Mutating a nanobody against a bacterial Aha1-like domain

A tryptophan on one of the target's helices is the landmark of this site, with methionine and phenylalanine side chains beside it and acidic residues around them. The target is a bacterial Activator of Hsp90 ATPase homologue 1/2-like C-terminal domain-containing protein, and the binder is a nanobody. The structures and all binding outcomes here are computational predictions, and none has been measured in the lab.

Target sequence: MAKKLLTYEIDINASPEKVWHTMLDKETYEQWTAVFSAGSTYEGSWEEGAEIHFFDPDKSGMKAEIAENRLHEYISIKHLSMLQNGESVTGDEEWFPSYENYTFTKENDGTHLLVELEIPEEWAEMFDDMWPKGLQKVKELAES

Starting nanobody: EVQLVESGGGLVQAGGSLRLSCVASGITISSRTLAWYRQPPGNERDWVATIMAQGTTYADSVKGRFTVSRDNAKNTLYLQMNSLEPEDTATYYCWDFNADIWGQGTLVTVSS

Structure prediction before any mutation:
Amino acid sequence: MAKKLLTYEIDINASPEKVWHTMLDKETYEQWTAVFSAGSTYEGSWEEGAEIHFFDPDKSGMKAEIAENRLHEYISIKHLSMLQNGESVTGDEEWFPSYENYTFTKENDGTHLLVELEIPEEWAEMFDDMWPKGLQKVKELAES
Amino acid sequence: EVQLVESGGGLVQAGGSLRLSCVASGITISSRTLAWYRQPPGNERDWVATIMAQGTTYADSVKGRFTVSRDNAKNTLYLQMNSLEPEDTATYYCWDFNADIWGQGTLVTVSS
């Protein structure tokens, strides 16, 4: 299964600190990720080296580790496996590990947010539709 | 265990309509993100449509002709296909975004 690197960007009229917390703090995280799937949430920590699980109400999702955390500037999420019923599944995904990275750059009085992620090539067209909507939601939450 | 089972495929003439069904088990489809893909003979699998809690999205090639919907009581995802064209000929799959699970597919053949 071939992987593809996708990039998405948006300019937000809010500080990098505000954008960071809008994306990562649980209450707003759950709001913008609902664009992808309702009831999306996480358990764990964003601290560098910490384990974090991303999942829906049926406990389907991904197990990850925070590869890098530079507060209000950059976070790198290393996805390690799929989760089903809250448990890691092994041998099902040849594309792990895969990274999802966020870069928060101060520009003028706002933030340029860059999202980079590695996904199976088959998902690319769908993600090109979904991610701009997700980022628009982040912008709306951060600017309100 | 998550299972997705498609049905409703068949032979239809150009300009006709067909409704595909995808019955889910092991998940509750309400508010869940699910998609339809299709694989034309001898080609790669292409995205068709996605249904999310907030709405629906479609590939440009099917906009205005196809409608995705769900029946929560039957735990079933639908694809209504209208104004079918020969290039819509493909095996159609439903896909669960969160679990990365595919159905077995249902063949749609559109004759000219």

Numbering is sequential along each chain and follows no antibody scheme. The landmark is target Trp123. At the start, the binder's CDR3 residues Trp95 and Phe97 between them cover it and target Phe36, Met126 and Phe127. CDR1 reaches the target's Asp56 to Asp58 loop, while framework Tyr37 and Arg45 hold target Glu122. Each variant is built on the baseline, the best design up to that point, and compared with it. Mutations always refer to the binder.

We begin with Asp100Asn in CDR3, where the aspartate rests against target Trp123. This is expected to enhance affinity greatly, and it becomes the baseline. The asparagine stays on Trp123, adds contact with target Met82 and hydrogen bonds to target Asp92. Nearby, binder Asn98 gains a backbone hydrogen bond with target Gly61. The likely reason is that a carboxylate is poorly placed between nonpolar groups and another acid, whereas an amide of the same size sheds the charge and can donate a hydrogen bond.

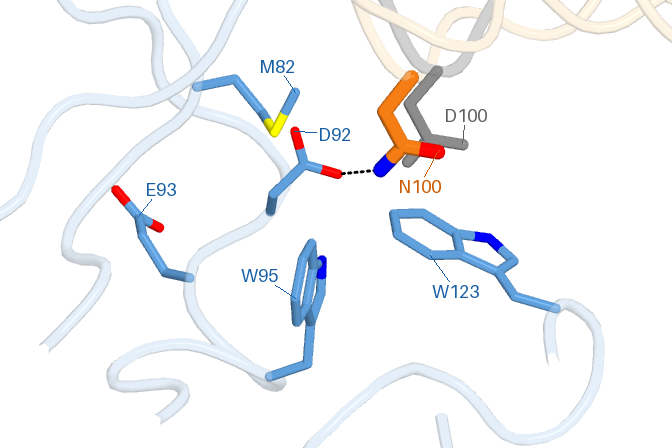
Asp100Asn with target Met82, Asp92 and Trp123, showing the old side chain in gray, the new one in orange and target residues in blue. Here and below, any dashes link polar atoms that lie close in one sampled model; only those that persist from model to model count as bonds in the text.

Next comes Arg32His/Asn98Gly. In CDR1, Arg32 forms salt bridges with target Asp56 and Asp58 and a hydrogen bond to Ser60, while Asn98 bonds to target Ser37, Asp56 and Gly61. The pair is predicted to bind much worse and is dropped. His32 retains a hydrogen bond to Asp58, but Gly98 hardly reaches the target. Both residues that held Asp56 have let go, which may explain the cost, though this variant cannot apportion it.

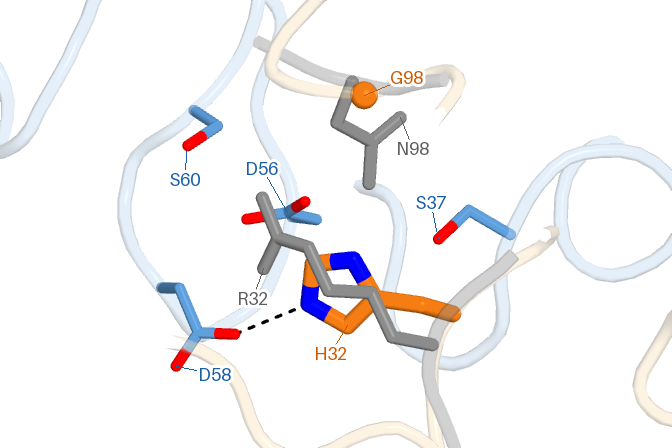
Asn98Gly and Arg32His with target Ser37, Asp56, Asp58 and Ser60.

Thr28Lys/Arg32Ser changes the same arginine along with a threonine that only grazes target Asp58. The result is a predicted loss, so the baseline stands. Ser32 makes little contact, and Lys28 bonds to Asp58 through its backbone without forming a salt bridge. Serine is probably too short to serve the two aspartates, and a positive charge placed nearby does not appear to compensate.

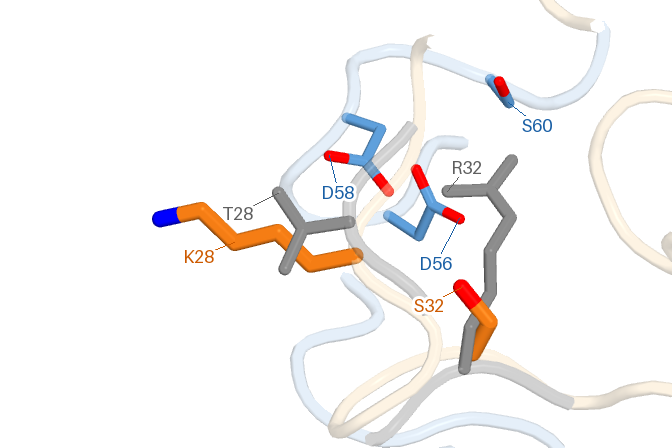
Arg32Ser and Thr28Lys with target Asp56, Asp58 and Ser60.

In Ile27Leu/Thr57Trp/Phe97Asp/Ile101Leu, the two isoleucines are peripheral, just brushing target Asp58 and Gln84 respectively. Thr57 in CDR2 lies against target Asp129, and Phe97 sits among target Phe36, Ser37, Met126, Phe127 and Met130. The set is computed to be strongly unfavorable and is discarded. The model cannot place this binder reliably, so there are no new contacts to read. A charge in the hydrophobic patch is the obvious suspect, but the bulky tryptophan could also contribute.

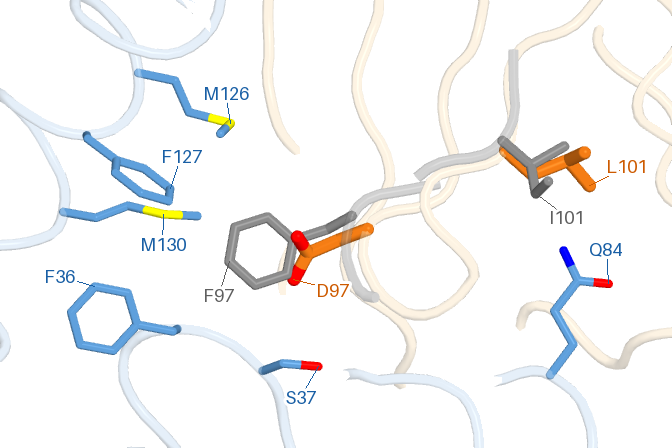
Phe97Asp and Ile101Leu laid onto the earlier design's pose, with target Phe36, Gln84, Met126, Phe127 and Met130.

Now take Arg32His/Gln54Glu/Thr57Ser/Ala99Thr. Arg32 pairs with the target's loop aspartates, Gln54 bonds to the backbone of target Val35, Thr57 leans on target Asp129, and Ala99 skims target Ser60, Met82 and Gln84. This variant is superior by the score, and all four mutations are carried forward. His32 hydrogen bonds to both Asp56 and Asp58, and binder Thr28 now bonds to Asp58 too. Glu54 makes a backbone hydrogen bond with Val35, Ser57 bonds to Asp129, and Thr99 remains marginal. No single mutation can take the credit. Still, the salt bridges at 32 appear dispensable, which points toward Asn98Gly as the trouble in the earlier histidine variant.

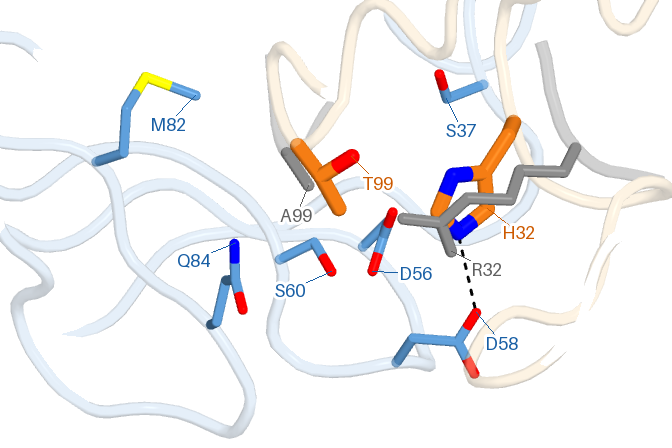
Arg32His and Ala99Thr with target Ser37, Asp56, Asp58, Ser60, Met82 and Gln84.

Ile27Thr/Ser57Arg/Ala59Ile/Phe97Tyr follows. Ile27 and Ala59 have only faint contact with target Asp58 and Glu125 respectively, Ser57 bonds to target Asp129, and Phe97 now lies on target Trp123, Met126 and Phe127. A large predicted loss rules the set out. Arg57 forms a salt bridge with Asp129 but also comes close to target Lys133, a like charge. Tyr97 shifts from Trp123 toward target Phe36 and Ser37, while Thr27 and Ile59 offer almost nothing. Repulsion at 57 and a hydroxyl in the greasy patch are both plausible causes.

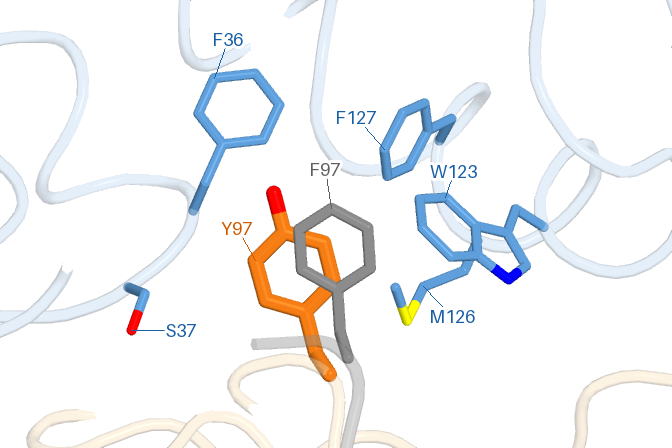
Phe97Tyr with target Phe36, Ser37, Trp123, Met126 and Phe127.

Ala35His/Ser57Tyr replaces an alanine at the fringe of target Met126 and the serine bonded to target Asp129. It is expected to reduce affinity sharply and is not kept. No dependable binding mode emerges. Both mutations put a ring where a small side chain was, so crowding is a reasonable guess.

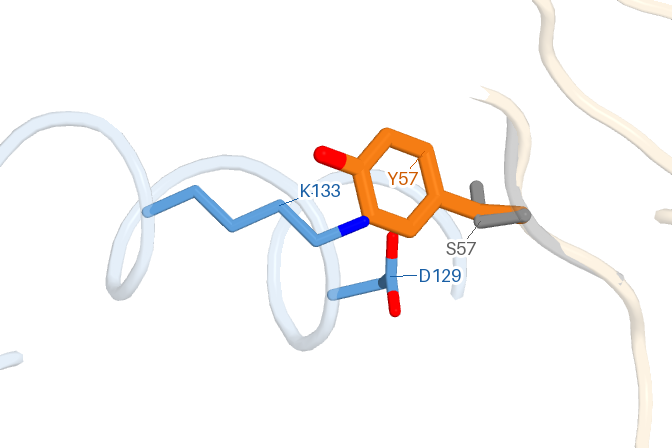
Ser57Tyr laid onto the earlier design's pose, with target Asp129 and Lys133.

Ser31Thr alters a CDR1 residue that touches target Pro57. Predicted binding is essentially unchanged, and the serine stays. Threonine makes the same contact, so its extra methyl group seems to find nothing useful.

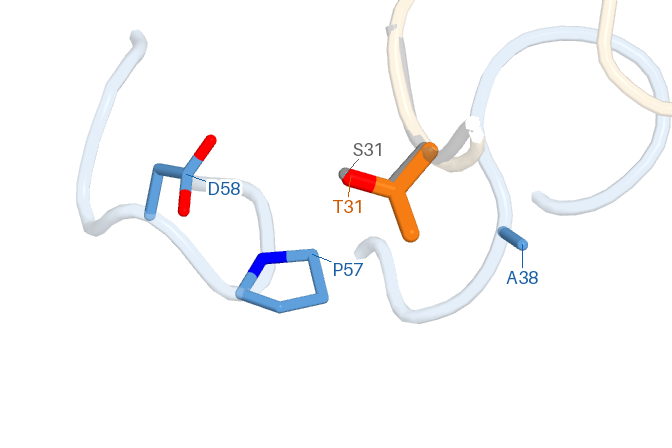
Ser31Thr with target Ala38, Pro57 and Asp58.

With Ala53Asn/Phe97Leu, the CDR2 alanine makes a backbone hydrogen bond with target Phe36 and nestles against Ser37 and Ala38, while the phenylalanine covers target Trp123, Met126 and Phe127. The pair is predicted to bind better and becomes the baseline. Asn53 keeps the alanine's contacts and adds a hydrogen bond to the backbone of target Ala34. Leu97 keeps the phenylalanine's partners and also reaches target Met130. An amide suits exposed backbone at a helix end, and leucine may fit this patch more easily than a flat ring, but either could be behind the gain.

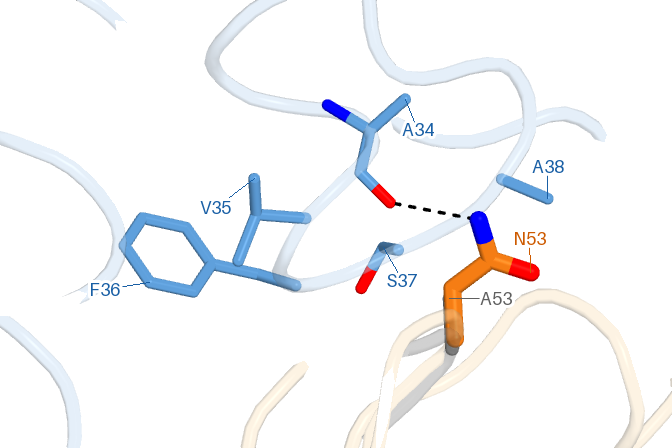
Ala53Asn with target Ala34, Val35, Phe36, Ser37 and Ala38.

Ser31Thr/Asn53Ser revisits the serine on target Pro57 and the asparagine bonded to target Ala34 and Phe36. The two designs are about level by the score, so the baseline is retained. Ser53 trades the Ala34 bond for one to the backbone of target Ala38, and Thr31 adds a backbone bond to target Ser37. The Ala34 bond therefore looks replaceable.

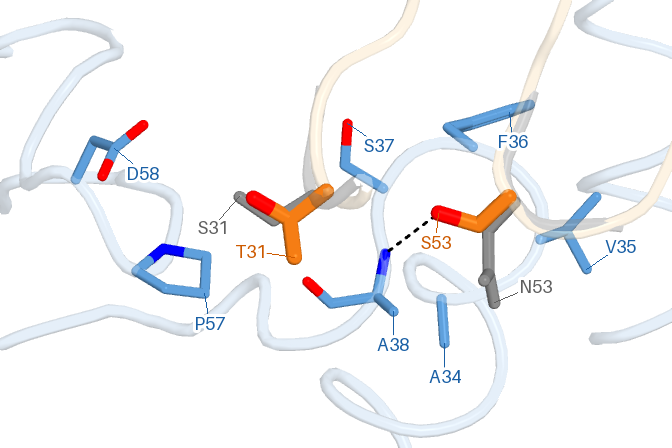
Asn53Ser and Ser31Thr with target Ala34 through Ala38, Pro57 and Asp58.

Asn53Arg/Ser57Arg/Leu97Asn/Asn98Gln touches several parts of the interface. Asn53 holds the target backbone at Ala34 and Phe36, Ser57 holds target Asp129, Leu97 fills the hydrophobic patch, and Asn98 bonds to target Ser37, Asp56 and Gly61. The combination is far inferior by the score and is set aside. The model finds no convincing arrangement for the complex. A polar group at 97 and longer side chains at the other positions could each be responsible.

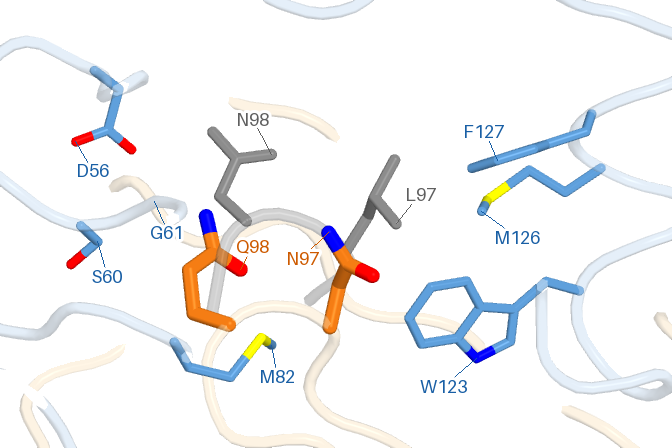
Leu97Asn and Asn98Gln with target Asp56, Ser60, Gly61, Met82, Trp123, Met126 and Phe127.

Ile101Val shortens a CDR3 side chain that scarcely meets target Gln84. It is computed to be neutral and is not adopted. Valine is just as peripheral, as one might expect at the edge of an interface.

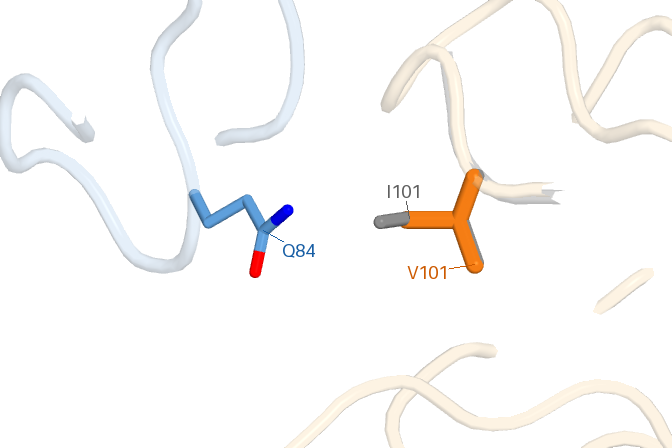
Ile101Val with target Gln84.

His32Tyr/Asn98His changes the histidine bonded to target Asp56 and Asp58 and the asparagine bonded to target Ser37, Asp56 and Gly61. This is expected to reduce affinity, and the baseline holds. Tyr32 lies along the loop and bonds to Asp58 but no longer to Asp56, and binder Thr28 loses its hold on Asp58. His98 keeps Asp56 but gives up Ser37 and Gly61. The larger rings probably disturb a network that needs compact polar groups in this setting.

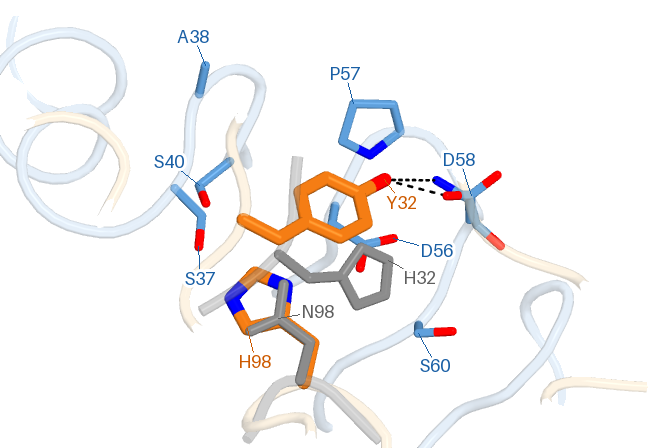
His32Tyr and Asn98His with target Ser37, Ala38, Asp56, Pro57, Asp58 and Ser60.

Leu97Val trims the side chain that contacts target Trp123, Met126, Phe127 and Met130. There is no appreciable predicted gain or loss, and leucine stays. Of those partners valine keeps only Met126, so the contacts do not explain the tie. Being nonpolar may matter more here than filling the whole patch.

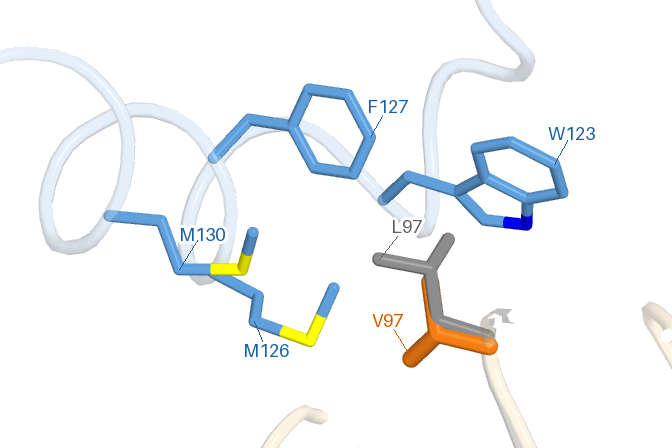
Leu97Val with target Trp123, Met126, Phe127 and Met130.

Thr99Leu replaces a threonine that by now rests against target Gln84. The mutation is computed to be unfavorable and is left out. Leucine contacts target Ser60 instead, and in CDR1 the Thr28 bonds to target Asp58 and the Ser31 contact with target Pro57 disappear, with Ser31 moving to target Ala38. A larger hydrophobe on this polar rim may shift how the binder sits.

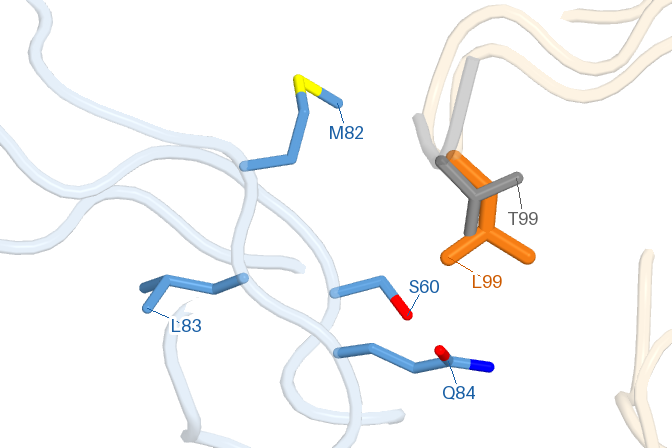
Thr99Leu with target Ser60, Met82, Leu83 and Gln84.

Asn53His/Ser57Arg changes the CDR2 residues bonded to target Ala34 and Phe36, and to target Asp129, respectively. It is predicted to bind far worse and is rejected. His53 keeps the Phe36 backbone bond but loses the bond to Ala34. Arg57 again gains a salt bridge with Asp129 at the price of approaching target Lys133. Since serine at 53 also lacks the Ala34 bond without evident harm, suspicion falls on the arginine or the histidine's bulk, though neither is tested alone.

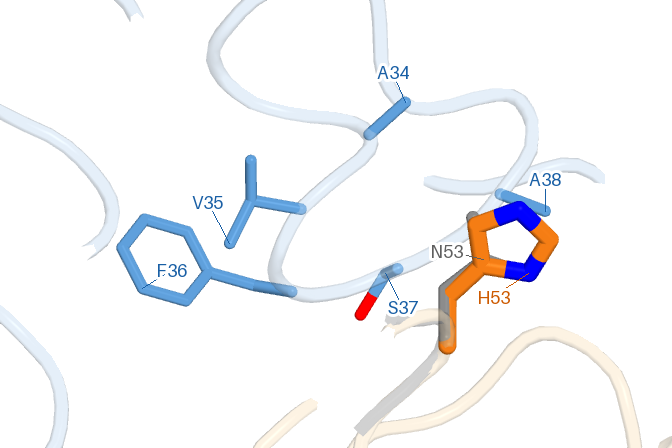
Asn53His with target Ala34, Val35, Phe36, Ser37 and Ala38.

The best design overall carries Arg32His/Ala53Asn/Gln54Glu/Thr57Ser/Phe97Leu/Ala99Thr/Asp100Asn. It is predicted to bind much better than the starting nanobody, and its interface is modelled with confidence.

Final nanobody: EVQLVESGGGLVQAGGSLRLSCVASGITISSHTLAWYRQPPGNERDWVATIMNEGTSYADSVKGRFTVSRDNAKNTLYLQMNSLEPEDTATYYCWDLNTNIWGQGTLVTVSS

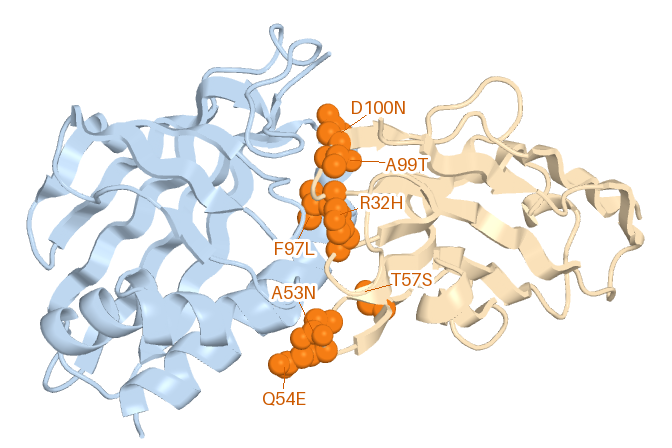
The whole final complex, with the target in pale blue, the binder in pale orange and side chains that differ from the start as orange spheres.

For this target, the predictions favor a nonpolar center with compact hydrogen-bonding residues around it. Binder Trp95, Trp47, Met52 and a hydrophobe at 97, with leucine and valine about equal, cover the patch around target Trp123 and Met126. Binder Tyr37 and Arg45 hold target Glu122, although these and the other unmutated contacts remain untested. The clearest single preference is for asparagine over aspartate at binder position 100, beside target Asp92. Binder Asn98 and His32 serve the target's Asp56 loop, asparagine or serine at 53 meets the target backbone around Phe36, and serine at 57 meets target Asp129.

The predictions argue against leucine at binder position 99 and, with less certainty because these mutations come in combinations, against polar groups at 97, replacing Asn98, and large side chains at 53 or 57, especially an arginine next to target Lys133. Conservative swaps at binder positions 31 and 101 make little computed difference.